# Mutations in a nanobody designed against a bacterial rhodanese domain-containing protein

The target was a bacterial rhodanese domain-containing protein.

Target sequence: MYMVRNITKDELKDMMDSGESFVLVNVLDPADFENEHICGSINIPASTIARDALDILNKDDTIILYCSGAKCTASGIASEKLDALGFSDVWRYEGGVEEWKNSGYCVEGLAYRGKVA

Starting nanobody, numbered sequentially along the chain: QVQLVESGGGLVQAGGSLRLSCAASGFGLRILGAWWYRQAPGKEREWVAAIDTPTGSTWYADSVKGRFTISRDNAKNTVYLQMNSLKPEDTAVYYCNVLARAEGEKSRYYWGQGTQVTVSA

In silico complex, binder last:
């Protein structure tokens, strides 16, 4: 069994800046996603990701999962569900929205009213 | 390979309208999400609008809410930004950003080359 891998803020930023292939997935419920999320992410809630992931993602995609911050468990739950479905390149960004916005990086959603870092 | 072509920019007087297009092409192409950004001279790039393709949900920066509309045409693999009630402050290069997957390839982000929008007083 492959252990779930973690990616740091700096590693994620480097991936975004270098143009690497990946998909950034916010695993919170839609209301939380609408309120705030990292720019460039799509929403696949942890509660439905086992049902929906194969319709949206390919198993060989590089997938980065995140939720609200260090104490949020939804990204871990989602990563386990993806691993069980045979997704082979899944990473967690544990710092989540909280760390990203506190670093001055781009966050979008209703709470930001158009402001980005 | 996925190709993005942006169009629709130009010079317009304040109060006018423009529609930007971002046409994506590629074999077996599927778009997962799309974003518009803009960058004025001497300023950082800022987010303008987003559409989550699976749900159709849309989001807007406060500075454009009520004036701009992001939409898509899945048959043409094209994302639009309808810009109404334009202000001089909207002057910028507008960039399309698309998360997409062509058949046989991994999903990834693509950037357009940018299109200039200039709003005169």
């Amino acid at each position: 069994m492959y252990m779930v891998r973690n990616i740091t803020k700096d590693e994620l930023k480097d991936m975004m800046d270098s143009g690497e292939s990946f998909v950034l997935v916010n695993v919170l419920d839609p209301a939380d996603f609408e309120n705030e999320h990292i720019c460039g992410s799509i929403n696949i809630p942890a509660s439905t990701i086992a049902r929906d992931a194969l319709d949206i993602l390919n198993k060989d995609d590089t997938i980065i999962l995140y939720c609200s911050g260090a104490k949020c468990t939804a990204s871990g739950i989602a990563s386990e569900k993806l691993d069980a479905l045979g997704f082979s390149d899944v990473w967690r960004y544990e710092g989540g929205v909280e760390e990203w916005k506190n670093s001055g990086y781009c966050v979008e959603g209703l709470a930001y009213r158009g402001k980005v870092a | 390979q996925v190709q993005l072509v942006e169009s629709g920019g130009g010079l317009v007087q304040a109060g006018g309208s423009l529609r930007l297009s971002c046409a994506a092409s590629g074999f077996g192409l599927r778009i997962l999400g799309a974003w518009w950004y803009r960058q004025a001279p001497g300023k950082e790039r800022e987010w303008v609008a987003a559409i989550d393709t699976p749900t159709g949900s849309t989001w807007y920066a406060d500075s454009v809410k009520g004036r701009f509309t992001i939409s898509r045409d899945n048959a043409k693999n094209t994302v639009y930004l309808q810009m109404n009630s334009l202000k001089p402050e909207d002057t910028a290069v507008y960039y399309c950003n698309v998360l997409a997957r062509a058949e046989g390839e991994k999903s990834r982000y693509y950037w357009g080359q940018g299109t200039q929008v200039t709003v005169s007083a």

All structures and changes in binding were predicted computationally, not measured in the laboratory.

1. Predicted binding after Arg30→Lys in CDR1 was better than that of the starting nanobody. Both side chains hydrogen-bonded to the backbone of target Asp55, but binder Leu32 newly packed against target Ile56, so the benefit may have been indirect. This design became the parent sequence.

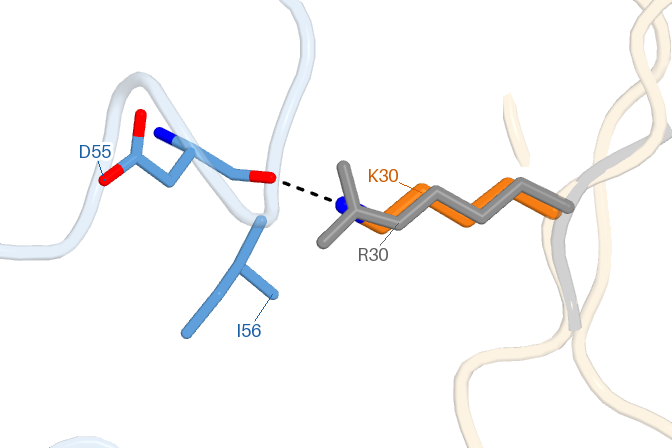
Arg30→Lys near target Asp55 and Ile56, with the old side chain gray, the new one orange and target residues blue. In every panel, a dashed line is a polar contact in that particular model; the text follows the consensus of the predictions, so the two can differ.

2. For the variant combining Trp35→His in CDR1 and Arg108→Leu in CDR3, predicted binding strength fell sharply. Trp35 had rested on target Gly40 and hydrogen-bonded to Glu108, while Arg108 had engaged target Ser21 and the Gly19 backbone. The variant could not be placed reliably on the target, and this design alone could not apportion the loss. Neither mutation was kept.

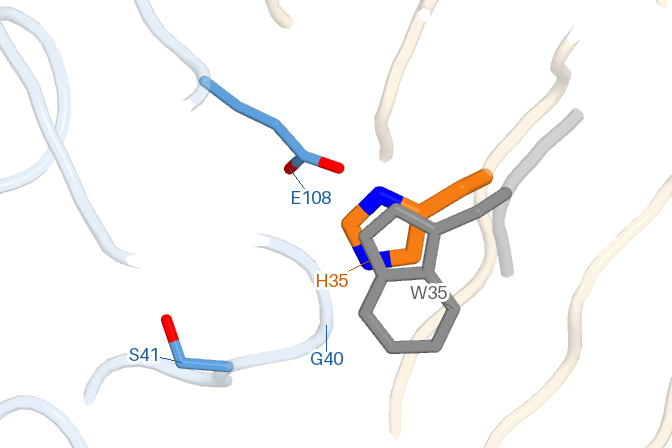
Trp35→His with target Gly40, Ser41 and Glu108.

3. Ala50→Leu in CDR2 improved modelled binding. Alanine had only grazed target Glu108, whereas leucine reached the helical target residue Phe33, probably adding useful hydrophobic contact. Binder Trp35 also gained packing against target Ser41 and Ile42. Hydrogen bonding to target Glu108 passed from binder Trp35 and Trp47 to Tyr37, and binder Trp59 lost its bond to the target Glu34 backbone. Leu50 was carried forward.

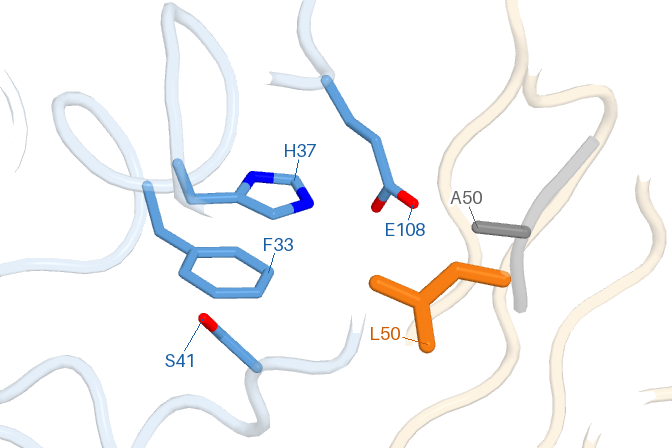
Ala50→Leu with target Phe33, His37, Ser41 and Glu108.

4. Binding after Asp52→Tyr in CDR2 was predicted to be worse than that of the parent sequence. Tyrosine preserved the hydrogen bond to the target Asn43 backbone and added packing against Ile42 and Asn43. Target Glu108 regained its bond to binder Trp35 but lost packing with binder Tyr37. These contacts did not readily explain the decline, and the mutation was dropped.

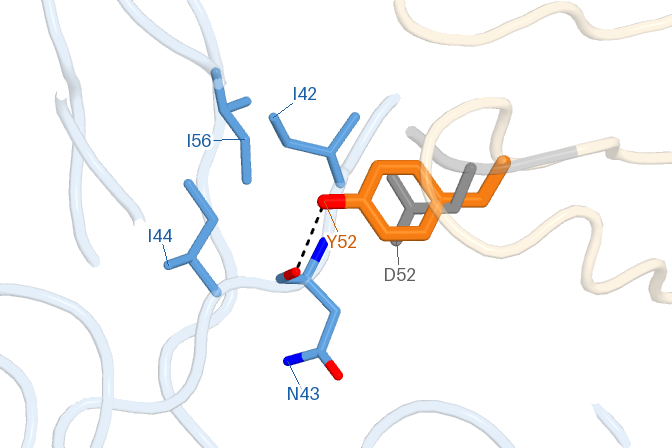
Asp52→Tyr with target Ile42, Asn43, Ile44 and Ile56.

5. For the variant with Asp52→Phe in CDR2 and Lys106→Arg in CDR3, computed binding strength grew. Phe52 exchanged the bond to target Asn43 for contact with Ile42 and Ile56, nonpolar partners suited to a ring without tyrosine's hydroxyl. Arg106 kept lysine's salt bridge to target Asp89, and its broader charged group added hydrogen bonds to target Thr62 and the Asp60 backbone. Elsewhere, binder Trp35 bonded to target Glu108, binder Arg101 paired with target Asp60, and binder Leu32 replaced Leu99 against target Ile42. Binder Lys30 and Pro54 lost their contacts with target Asp55 and Ile56, respectively. Both mutations entered the parent sequence, their separate contributions unresolved.

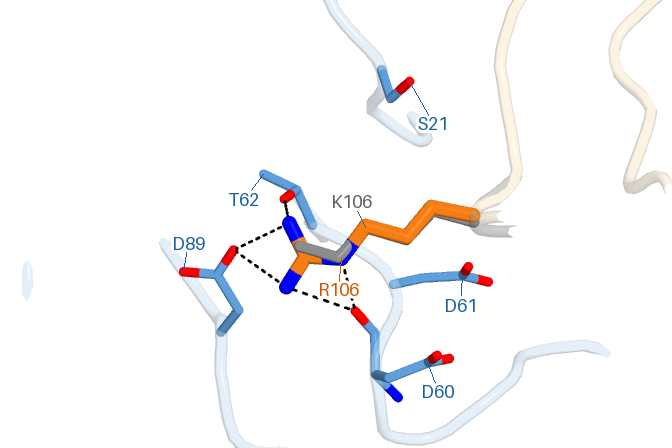
Lys106→Arg with target Ser21, Asp60, Asp61, Thr62 and Asp89.

6. Leu50→Met left predicted binding essentially unchanged. Methionine retained the contact with target Phe33 and also reached Ile42, suggesting that either hydrophobic side chain could fill this space adequately. The parent sequence kept leucine.

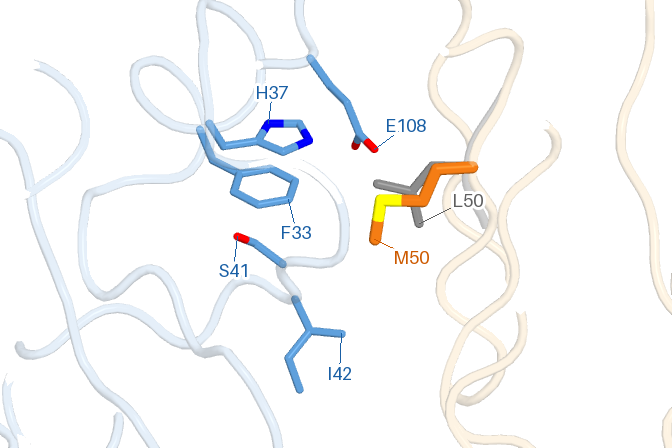
Leu50→Met with target Phe33, His37, Ser41, Ile42 and Glu108.

7. Modelled binding after Tyr109→Phe in CDR3 was far worse than that of the parent sequence. The ring still lay against target Phe22 and Gly40, but without the hydroxyl it could not hydrogen-bond to the target backbone at Leu24 and Gly40. A backbone bond between binder Ser107 and target Phe22 also disappeared, suggesting that the hydroxyl helped anchor this stretch of CDR3. Tyr109 was retained.

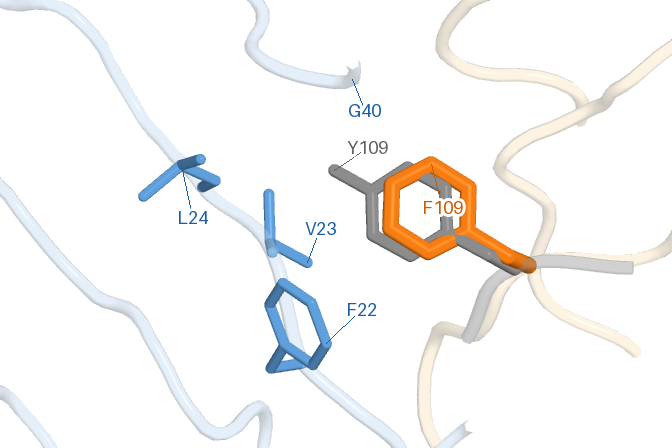
Tyr109→Phe with target Phe22, Val23, Leu24 and Gly40.

8. For the Phe52→Gly variant, expected binding strength shrank. Glycine made no lasting contact where the ring had covered target Ile42 and Ile56. Binder Leu32, Trp35 and Arg101 each lost an interaction, while Lys30 and Leu99 each recovered one. The ring's hydrophobic packing therefore appeared useful, and Phe52 stayed.

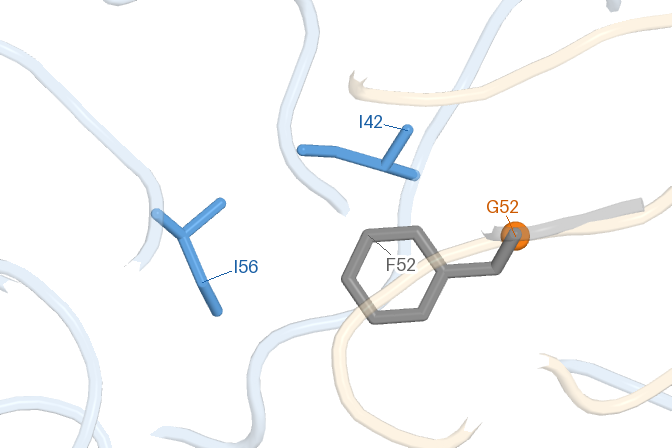
Phe52→Gly with target Ile42 and Ile56.

9. Phe52→Ser weakened predicted binding. The small, polar serine did not engage the two target isoleucines. Binder Leu32 again left target Ile42 and binder Arg101 lost its bridge to target Asp60, although binder Asp62 gained contact with target Arg113. The similar results with serine and glycine pointed to lost nonpolar bulk, and the mutation was discarded.

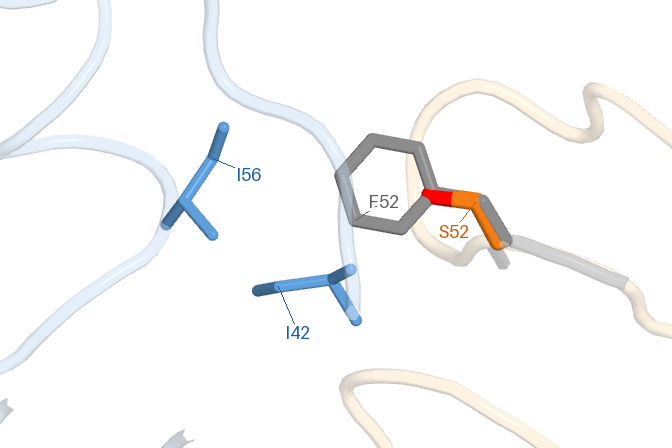
Phe52→Ser with target Ile42 and Ile56.

10. Computed binding after Trp35→His alone was far worse than that of the parent sequence. Histidine still hydrogen-bonded to target Glu108 and added a bond to the Gly40 backbone, but its smaller ring no longer packed against target Ser41 and Ile42. The bridge from binder Arg101 to target Asp60 was also lost. Polar contacts apparently could not replace tryptophan's broad surface, and Trp35 was kept.

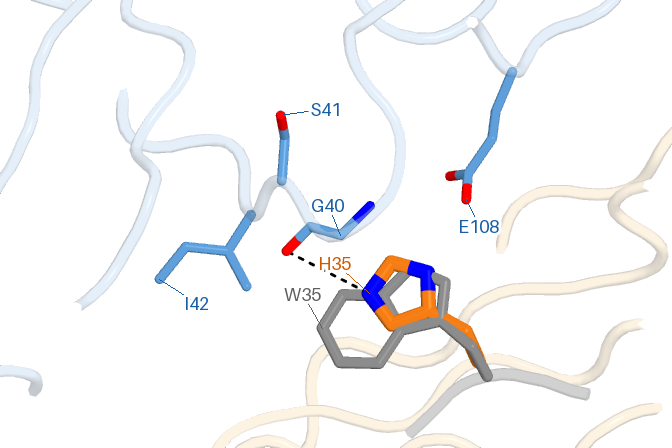
Trp35→His with target Gly40, Ser41, Ile42 and Glu108.

11. For the Tyr109→Lys variant, predicted binding strength dropped steeply. No dependable model of the complex emerged, so lysine's contacts were unknown. A flexible, charged chain presumably could not reproduce tyrosine's ring packing on target Phe22 together with its well-placed bonds to the target backbone. The parent sequence was unchanged.

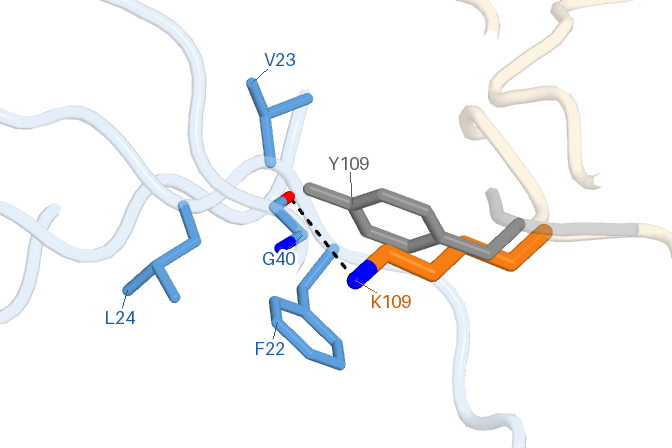
Tyr109→Lys with target Phe22, Val23, Leu24 and Gly40.

12. Leu99→Tyr in CDR3 greatly worsened modelled binding. Leucine had made a nonpolar contact with Val23 on a target strand. The larger, more polar tyrosine may not have fitted there, although the variant's position on the target was too uncertain to confirm this. Leu99 was retained.

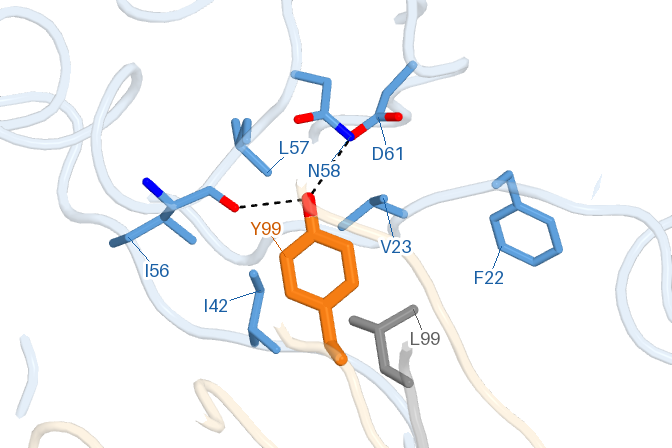
Leu99→Tyr with target Phe22, Val23, Ile42, Ile56, Leu57, Asn58 and Asp61.

13. Predicted binding after the reversion Lys30→Arg was on par with that of the parent sequence. Neither residue made a stable target contact in this background, so lysine's earlier advantage seemed to depend on the surrounding sequence. Lys30 remained.

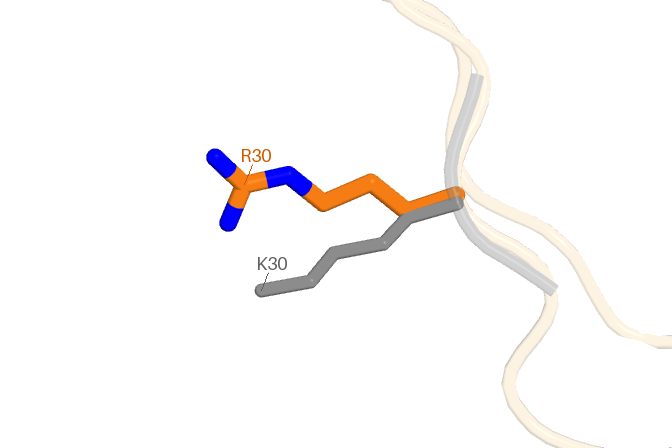
Lys30→Arg, with no target residue close enough to be drawn.

14. For the Trp35→Arg variant, computed binding strength shrank greatly. Arginine stayed against target Gly40, formed a salt bridge with Glu108 and bonded to the Ser41 backbone, but gave up the packing on Ser41 and Ile42. Binder Leu32 and Arg101 each lost a contact, while Lys30 and Asp62 each gained one. Even a complementary charge seemed a poor substitute for the large aromatic face, and the mutation was not kept.

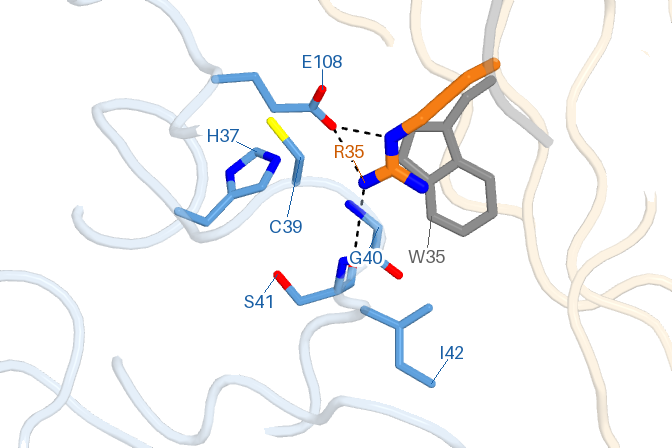
Trp35→Arg with target His37, Cys39, Gly40, Ser41, Ile42 and Glu108.

15. Leu32→Arg in CDR1 severely weakened predicted binding. Leucine had nestled against target Ile42 and Ile56, whereas arginine only hydrogen-bonded to target Asn58. A charged side chain was probably ill suited to this hydrophobic patch, and Leu32 stayed.

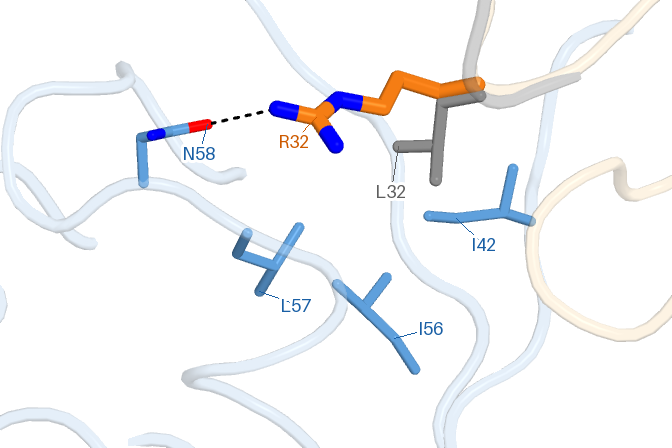
Leu32→Arg with target Ile42, Ile56, Leu57 and Asn58.

16. Expected binding after Trp35→Tyr in CDR1 and Trp59→Tyr in CDR2 was far worse than that of the parent sequence. Trp35 had spanned target Gly40 to Ile42, and Trp59 had lain against target Phe33 and Glu34. Smaller rings may have covered these surfaces less well, but no reliable binding arrangement was found, and the loss could not be assigned to either mutation. Both were dropped.

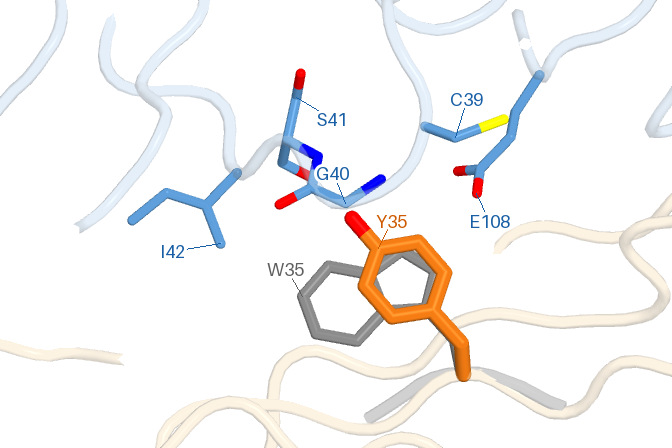
Trp35→Tyr laid onto the parent's pose, with target Cys39, Gly40, Ser41, Ile42 and Glu108.

17. For the Leu50→Ala reversion, predicted binding strength fell sharply. Alanine lost the packing against target Phe33 and scarcely reached Glu108, and the nanobody shifted on the target. Binder Lys30 and Trp47 recovered hydrogen bonds, while binder Arg101 lost its bridge to target Asp60. Hydrophobic bulk here apparently helped seat the nanobody, and Leu50 was retained.

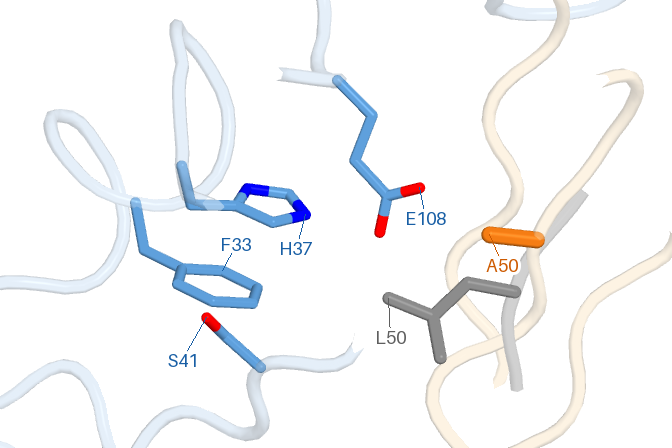
Leu50→Ala with target Phe33, His37, Ser41 and Glu108.

The best sequence overall was design 5, carrying Arg30→Lys, Ala50→Leu, Asp52→Phe and Lys106→Arg. Its interface was modelled with confidence, and its predicted binding was far better than that of the starting nanobody.

Final sequence: QVQLVESGGGLVQAGGSLRLSCAASGFGLKILGAWWYRQAPGKEREWVALIFTPTGSTWYADSVKGRFTISRDNAKNTVYLQMNSLKPEDTAVYYCNVLARAEGERSRYYWGQGTQVTVSA

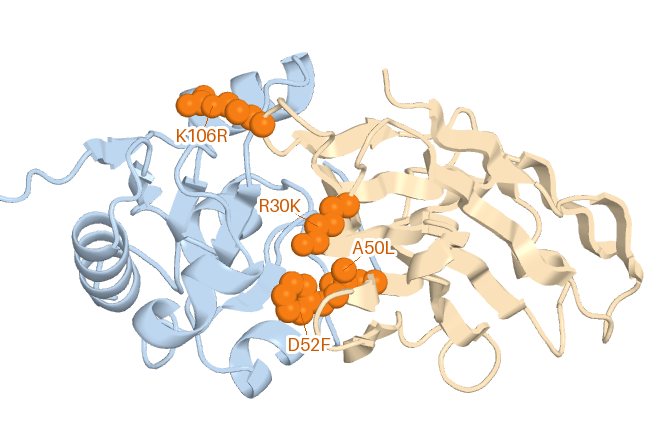
The final complex, with the target pale blue, the binder pale orange and side chains that differ from the start as orange spheres.

Overall, the predictions favored a binder that covered the target's nonpolar surfaces: Leu32 and Phe52 against target Ile42 and Ile56, leucine or methionine at position 50 against target Phe33, and Leu99 against target Val23. They also favored two binder aromatics that combined packing with hydrogen bonding: Trp35, which spanned target Gly40 to Ile42 and bonded to Glu108, and Tyr109, whose hydroxyl held the target backbone. Binder Trp59 lay on the target helix at Phe33, and binder Arg101 and Arg106 complemented target Asp60, Asp61 and Asp89, although none of these three was tested alone. Position 30 ultimately accepted lysine or arginine. The predictions argued against alanine at binder position 50, against glycine, serine or tyrosine at 52, against arginine at 32 or tyrosine at 99, and against replacing Trp35 or Tyr109. At positions 32 and 35, new polar bonds did not make up for lost hydrophobic packing.